# Mutating an antibody Fv against a Methanomicrobiales RNA-binding protein

The target was an RNA-binding protein from Methanomicrobiales, possibly a single domain of it: MEKKKKMSDTAYHELKPTIWIGKHGVTDTIIDEIRLQVKTRDAIKIKWLSSIEINPQSIVKDSGTTLLQIRGRTMVIKKKENK

The starting Fv, numbered sequentially along its heavy (H:) and light (L:) chains, was: VH: QVQLQESGPGLVAPSQSLSITCTVSGFSSTLPDVNWVRQPPGKGLEWLGMILSSGDTDYNSALKSRLSISKDNSKSQVFLKMNSLHTDDTARYYCARDNNGIMAYWGQGTTVTVSS VL: DIVLTQSPASLSASVGETVTITCRASGNVEEFLAWYQQKQGKSPQLLVYYISNLADGVPSRFSGSGSGTQYSLKINSLQPDDFGSYYCQHNYLTDTFGGGTKLEIK

The two are predicted to dock like this:
Amino acid sequence: MEKKKKMSDTAYHELKPTIWIGKHGVTDTIIDEIRLQVKTRDAIKIKWLSSIEINPQSIVKDSGTTLLQIRGRTMVIKKKENK
Amino acid sequence: QVQLQESGPGLVAPSQSLSITCTVSGFSSTLPDVNWVRQPPGKGLEWLGMILSSGDTDYNSALKSRLSISKDNSKSQVFLKMNSLHTDDTARYYCARDNNGIMAYWGQGTTVTVSS
Amino acid sequence: DIVLTQSPASLSASVGETVTITCRASGNVEEFLAWYQQKQGKSPQLLVYYISNLADGVPSRFSGSGSGTQYSLKINSLQPDDFGSYYCQHNYLTDTFGGGTKLEIK
């Protein structure tokens, strides 16, 4: 069954970041916060410090989410669909 | 919701060591990241260091040689140790949960007086 | 290390006035800047995070702004409960608080 798409690439640009990844990188606390936020939101935007490296695929794997967009120092993700 | 409570010795003599315990509750899975912050009487806030849920630590570089932060996950406790105390170390000591680089939840703090 | 310089160190204002407190960073903190309120004898409380996001329960008369090295906290229409000390904080590379601003009733 096809997933209903509700958000365009333009809408992702306007989404306000709600998680910032700082000097300690992707911590267990950040992964837990991602899991919490995707329960109540269609999509979330994550921003990170320009001086750190992150792996978006590792984030979505560890948080159980789906990667929707990467742009600059931001990524947009949503809860992984199970059914 | 997360709650934190500090417990410390109150009065300590100069040159001795300080030990403060932060007891954390209201978290859903693992002990969260925790910061230590102090405030001398009538002065501002000074970050001392933190311990991540992973156990990794980060310290204020000016104090690093005297500080040690550790934890006991089974007791939901984080520990601050400071060696070679001076009267300048007299302050209210706080633990605070770190949430993405900010501190939304603070303990009430515990006052430590360093005096002969 | 990035140092935060708050100004003014203290100010007096009346209920109903609008005040602005500034925080200048010695380097770019990339929007990782928060504001805390501390009332006499109490623990600090998060007020604003990531420049302009209000923490839960914070009235809309508080607002944060800034970019790069210059940041401000504005309090519109001061209320009696707003008097106390205010601290900016960044966690870019190191965690650092500003020196604080004491807001007193006049």

All structures and binding effects were computed estimates that would need experimental confirmation.

## Round 1

Mutations F to M at position L:32 and Y to D at L:92 were examined. Predicted binding was essentially unaffected, and neither was kept. Methionine still packed against target W20, G22 and L49 but lost the ring's contacts with I21 and W48. Aspartate, like tyrosine, lay against target L49.

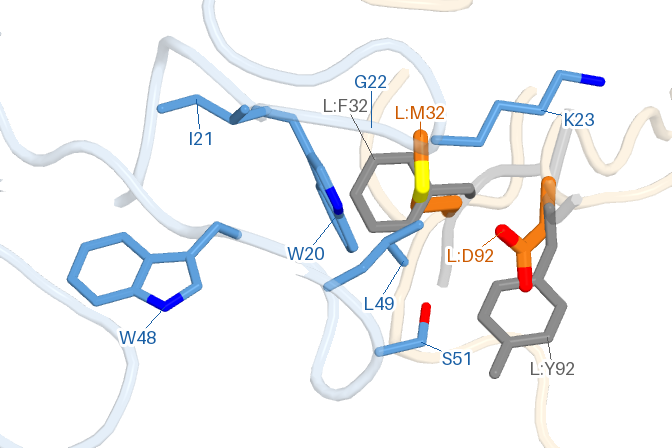
F to M at L:32 and Y to D at L:92 near target W20, W48 and L49, with old side chains gray, new ones orange and target residues blue. Dashes in these pictures mark polar contacts in a single prediction; a bond that most other predictions lack is treated as absent in the text.

## Round 2

A variant was built with G to T at H:101 and V to I at L:29. It was the stronger predicted binder and became the parent sequence. Threonine only grazed target W20 and G22, and isoleucine made no stable contact. However, H:N100 gained hydrogen bonds to the target backbone at T18 and W20 and packed against E33. Replacing a flexible glycine may have steadied CDR-H3.

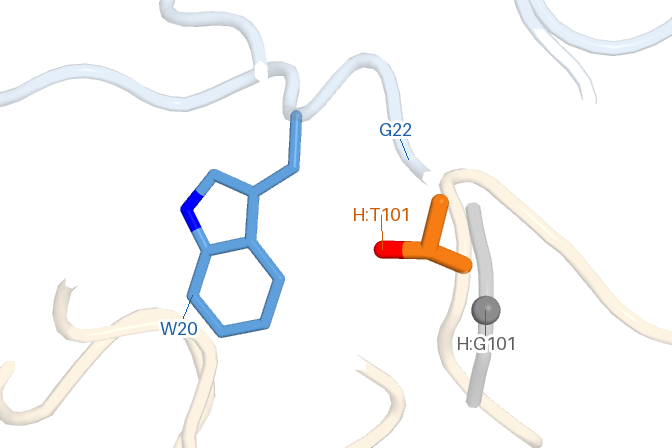
G to T at H:101, with target W20 and G22.

## Round 3

For S to D at H:53 with N to I at L:91, the computed verdict was much worse binding, and both were discarded. Aspartate hydrogen-bonded to the target backbone at D28 and T29, but brought its negative charge close to D28, a plausible penalty. Isoleucine lost asparagine's faint contacts with target W20 and K23.

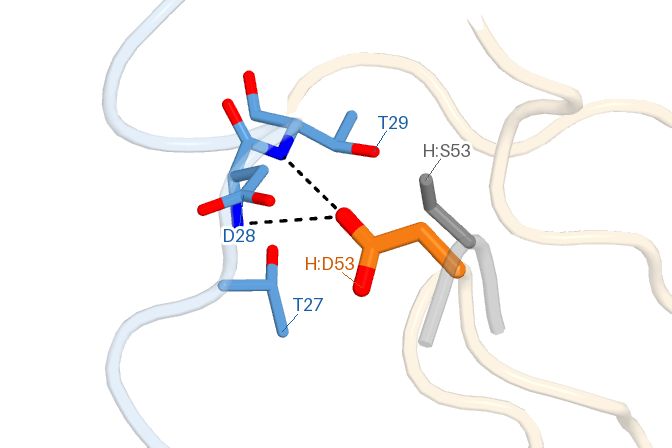
S to D at H:53, with target T27, D28 and T29.

## Round 4

With D to N at H:58, D to E at H:98, L to M at L:33 and T to L at L:94, the Fv was predicted to bind far more loosely, so the parent sequence stood. In CDR-H2, H:D58 had formed a salt bridge with target K23 and a hydrogen bond to H24. Neutral asparagine lost both, probably the main cost, since the other positions made only marginal contacts.

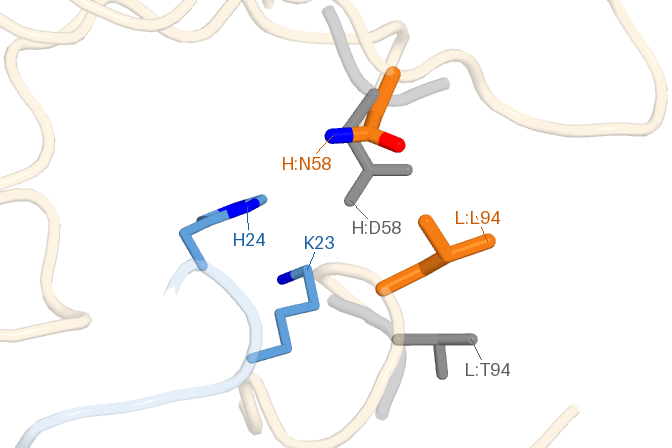
D to N at H:58 and T to L at L:94, with target K23 and H24.

## Round 5

The pairing of N to H at H:99 and T to N at H:101 was a winner for predicted binding and was carried forward. Histidine preserved the hydrogen bond to target E33 and added packing against it. Asparagine's amide reached the backbone of target W20, which threonine had only brushed. L:Y49 also settled against W20, although a few contacts elsewhere disappeared.

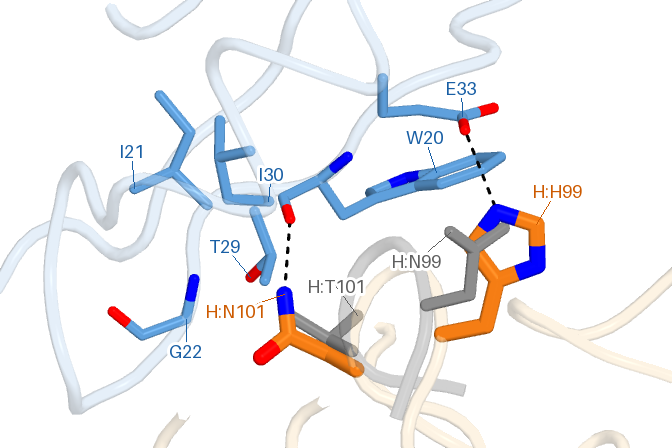
N to H at H:99 and T to N at H:101, with target W20 and E33.

## Round 6

As a result of N to T at H:101 and E to D at L:31, predicted affinity fell, and neither was retained. Threonine gave up the backbone hydrogen bond to target W20, and L:Y49 left that ring. The shorter aspartate still formed a salt bridge with target K47. Either mutation could have been responsible.

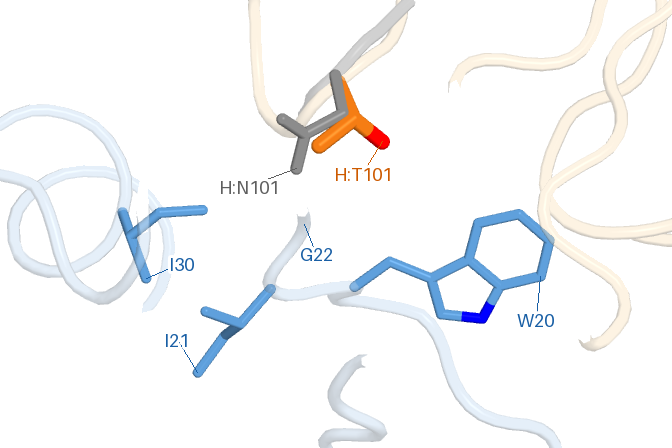
N to T at H:101, with target W20, I21 and G22.

## Round 7

Mutations S to D at L:52 and T to S at L:94 were examined next. Modelled binding was about the same, and the parent sequence stayed. Aspartate created a salt bridge with target K16, to which L:N53 also hydrogen-bonded, while L:94 remained at the fringe of K23. An exposed ion pair may barely have repaid the cost of shedding water.

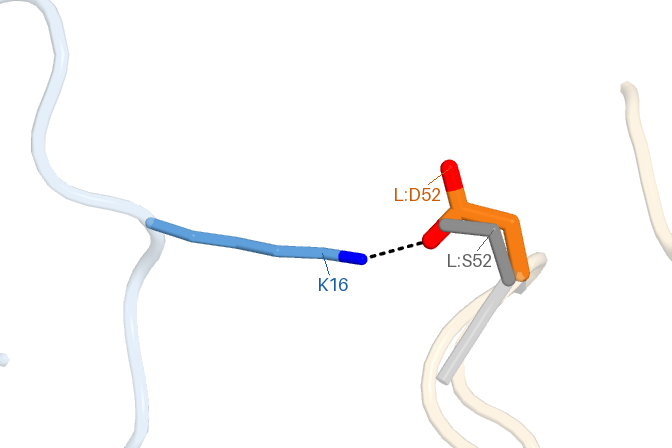
S to D at L:52, with target K16.

## Round 8

A variant carrying Y to R at L:92 and T to I at L:94 was the weaker predicted binder and was dropped. Arginine packed on target L49 as tyrosine had, and isoleucine only skimmed K23, so the contacts did not explain the decline.

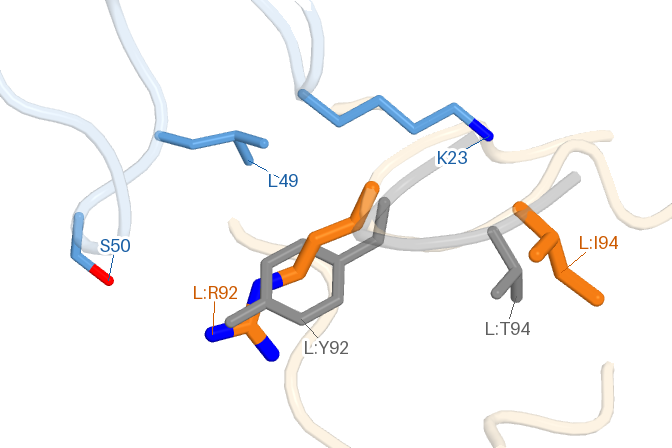
Y to R at L:92 and T to I at L:94, with target K23, L49 and S50.

## Round 9

For D to S at H:58 with D to Y at L:95, computed binding worsened sharply, and both were rejected. The two aspartates had each formed a salt bridge with target K23. Serine made only glancing contact with K23 and H24, and tyrosine had no stable contact, which suggested that this lysine needed acidic partners.

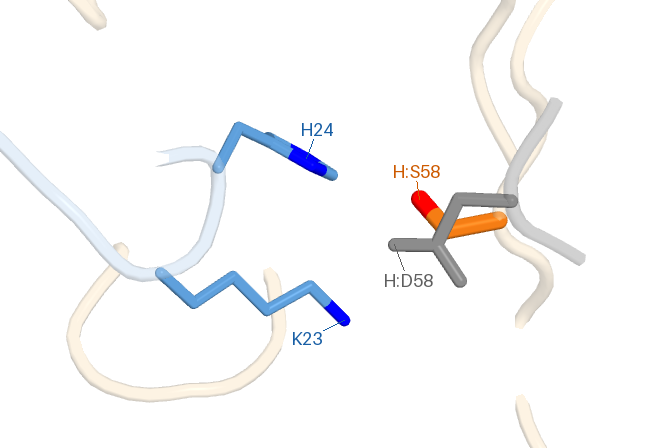
D to S at H:58, with target K23 and H24.

## Round 10

With D to T at H:56, T to K at H:57, D to Q at H:58 and L to K at L:93, looser binding was predicted, and the parent sequence was unchanged. Glutamine hydrogen-bonded to target K23 and H24 but could not supply a salt bridge. The other positions made little or no contact, although the added positive charge may have been unwelcome near K23.

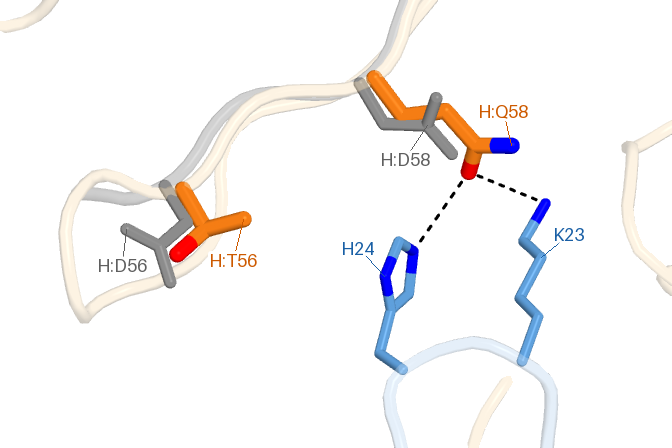
D to Q at H:58 and D to T at H:56, with target K23 and H24.

## Round 11

Together, L to F at H:31, N to T at H:101, S to D at L:52 and T to S at L:94 improved predicted binding and formed the new parent sequence. Phenylalanine brushed target T29, and neighbouring H:T30 gained a hydrogen bond to target D32. The salt bridge to target K16 returned, while H:101 again lost its bond to W20, evidently a dispensable one. Only the phenylalanine was previously untried, but its contribution was not isolated.

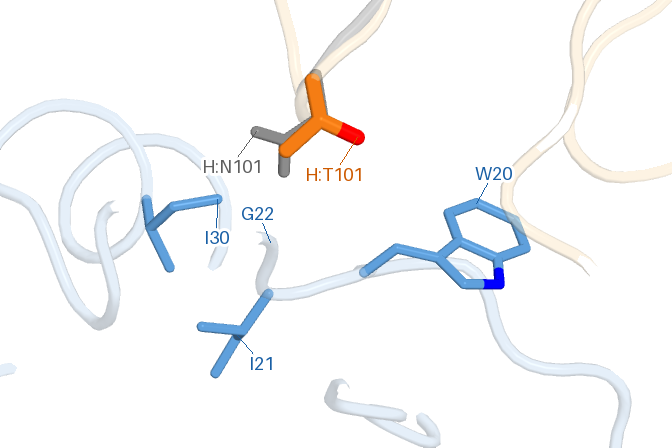
N to T at H:101, with target W20, G22 and I30.

## Round 12

Following T to H at H:30 and S to L at H:53, much predicted affinity was lost, and neither was kept. Histidine maintained the hydrogen bond to target D32, but contact with D28 passed from H:30 to the hydrophobic leucine. H:N100 also stopped packing on target W20. Together with round 3, this hinted that H:53 tolerated larger side chains poorly.

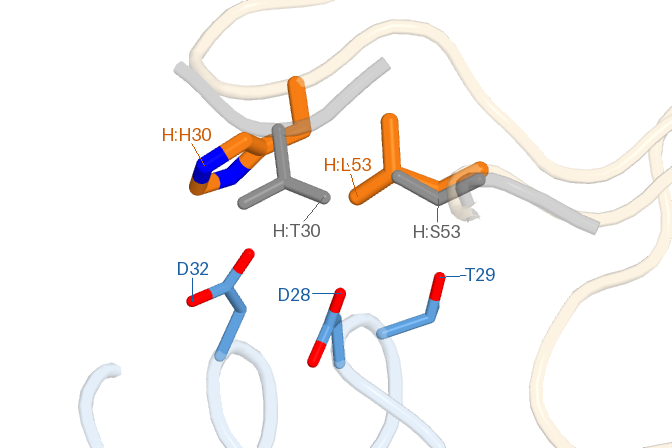
T to H at H:30 and S to L at H:53, with target D28, T29 and D32.

## Round 13

Mutations F to Y at L:32 and L to D at L:93 were examined. Predicted binding was enhanced, and both entered the parent sequence. Tyrosine kept the aromatic packing on target W20, I21 and L49, though not W48, and added hydrogen bonds to the backbone at I21 and L49, as its hydroxyl allowed. Aspartate barely reached target K23 but may have offered favourable charge.

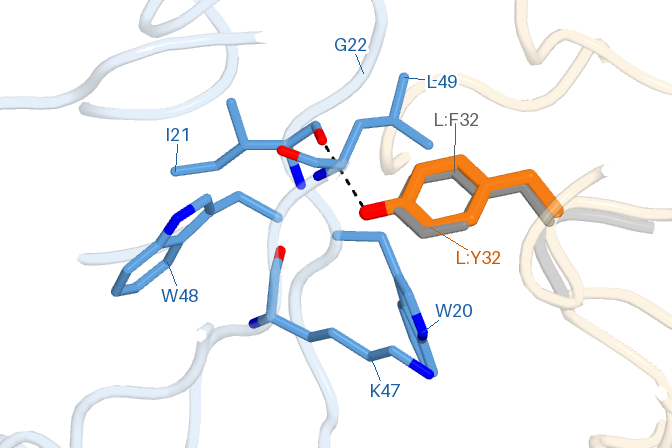
F to Y at L:32, with target W20, I21 and L49.

## Round 14

The variant with D to T at H:58 and Y to F at L:32 was the weaker modelled binder and was set aside. Threonine packed on target H24 but lost the hydrogen bond to it and the K23 salt bridge. Phenylalanine regained target G22 and W48 at the expense of both backbone hydrogen bonds. The two losses could not be separated.

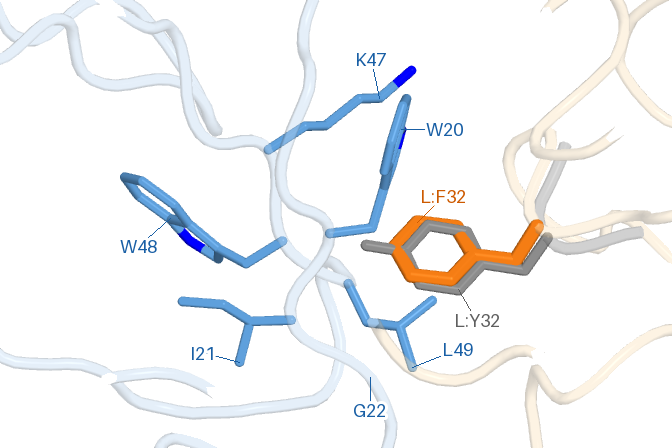
Y to F at L:32, with target W20, I21, W48 and L49.

## Round 15

For N to D at H:100 with E to R at L:30, the predicted verdict was far worse binding, and both were discarded. No reliable pose emerged, so only the old contacts offered clues. Asparagine had hydrogen-bonded to the target backbone at T18 and W20, and aspartate lacked its donor group. Glutamate had bonded to target S50 and paired with R73, which arginine would be expected to repel.

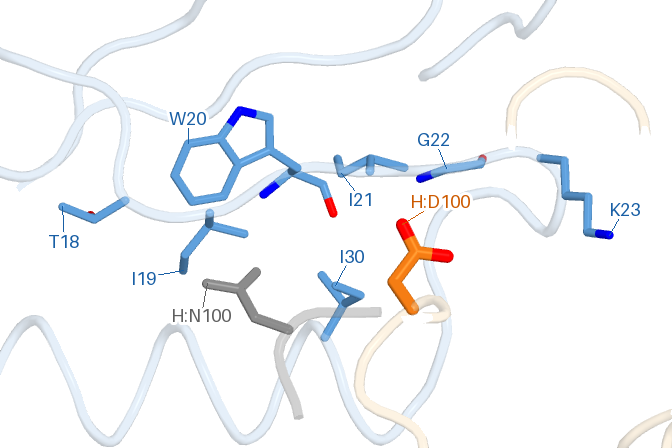
N to D at H:100, laid onto the parent sequence's pose, with target T18, I19 and W20.

## The resulting design

The best design came from round 13 and was predicted, with a confidently modelled interface, to bind far better than the starting Fv: VH: QVQLQESGPGLVAPSQSLSITCTVSGFSSTFPDVNWVRQPPGKGLEWLGMILSSGDTDYNSALKSRLSISKDNSKSQVFLKMNSLHTDDTARYYCARDHNTIMAYWGQGTTVTVSS VL: DIVLTQSPASLSASVGETVTITCRASGNIEEYLAWYQQKQGKSPQLLVYYIDNLADGVPSRFSGSGSGTQYSLKINSLQPDDFGSYYCQHNYDSDTFGGGTKLEIK

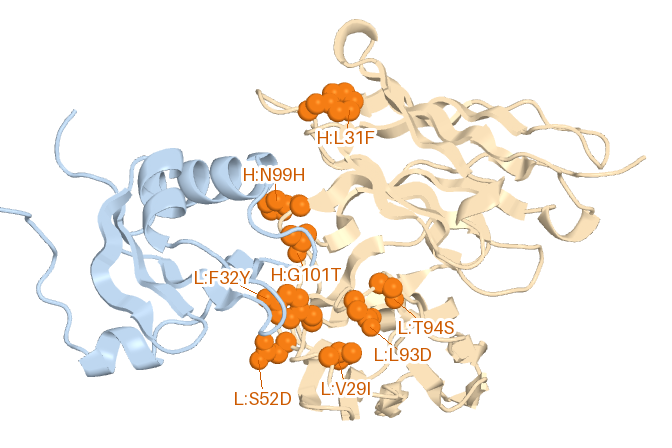
The final complex, with the target pale blue, the binder pale orange and side chains differing from the start as orange spheres.

## What the predictions favoured

The predictions favoured aromatic packing and backbone hydrogen bonds around the target's W20 strand. Tyrosines at L:32, L:49 and L:50 packed on W20, and L:Y32 and H:N100 bonded to the nearby backbone. L:Y32 and L:Y92 also covered target L49.

Acidic side chains suited the target's basic residues: H:D58 and L:D95 met K23, L:E30 met R73, L:E31 met K47 and, with less evident benefit, L:D52 met K16. Target H24 lay against H:M50, H:L52 and H:D58, while the helix bearing T29, D32 and E33 took hydrogen bonds from H:D33, H:T30 and H:H99, respectively.

Because mutations always came in groups, single-position lessons remained inferences. The most consistent was to keep aspartate at H:58, since every variant replacing it had weaker predicted binding. The predictions also argued against aspartate or leucine at H:53 beside target D28, arginine at L:30 or L:92, and aspartate at H:100.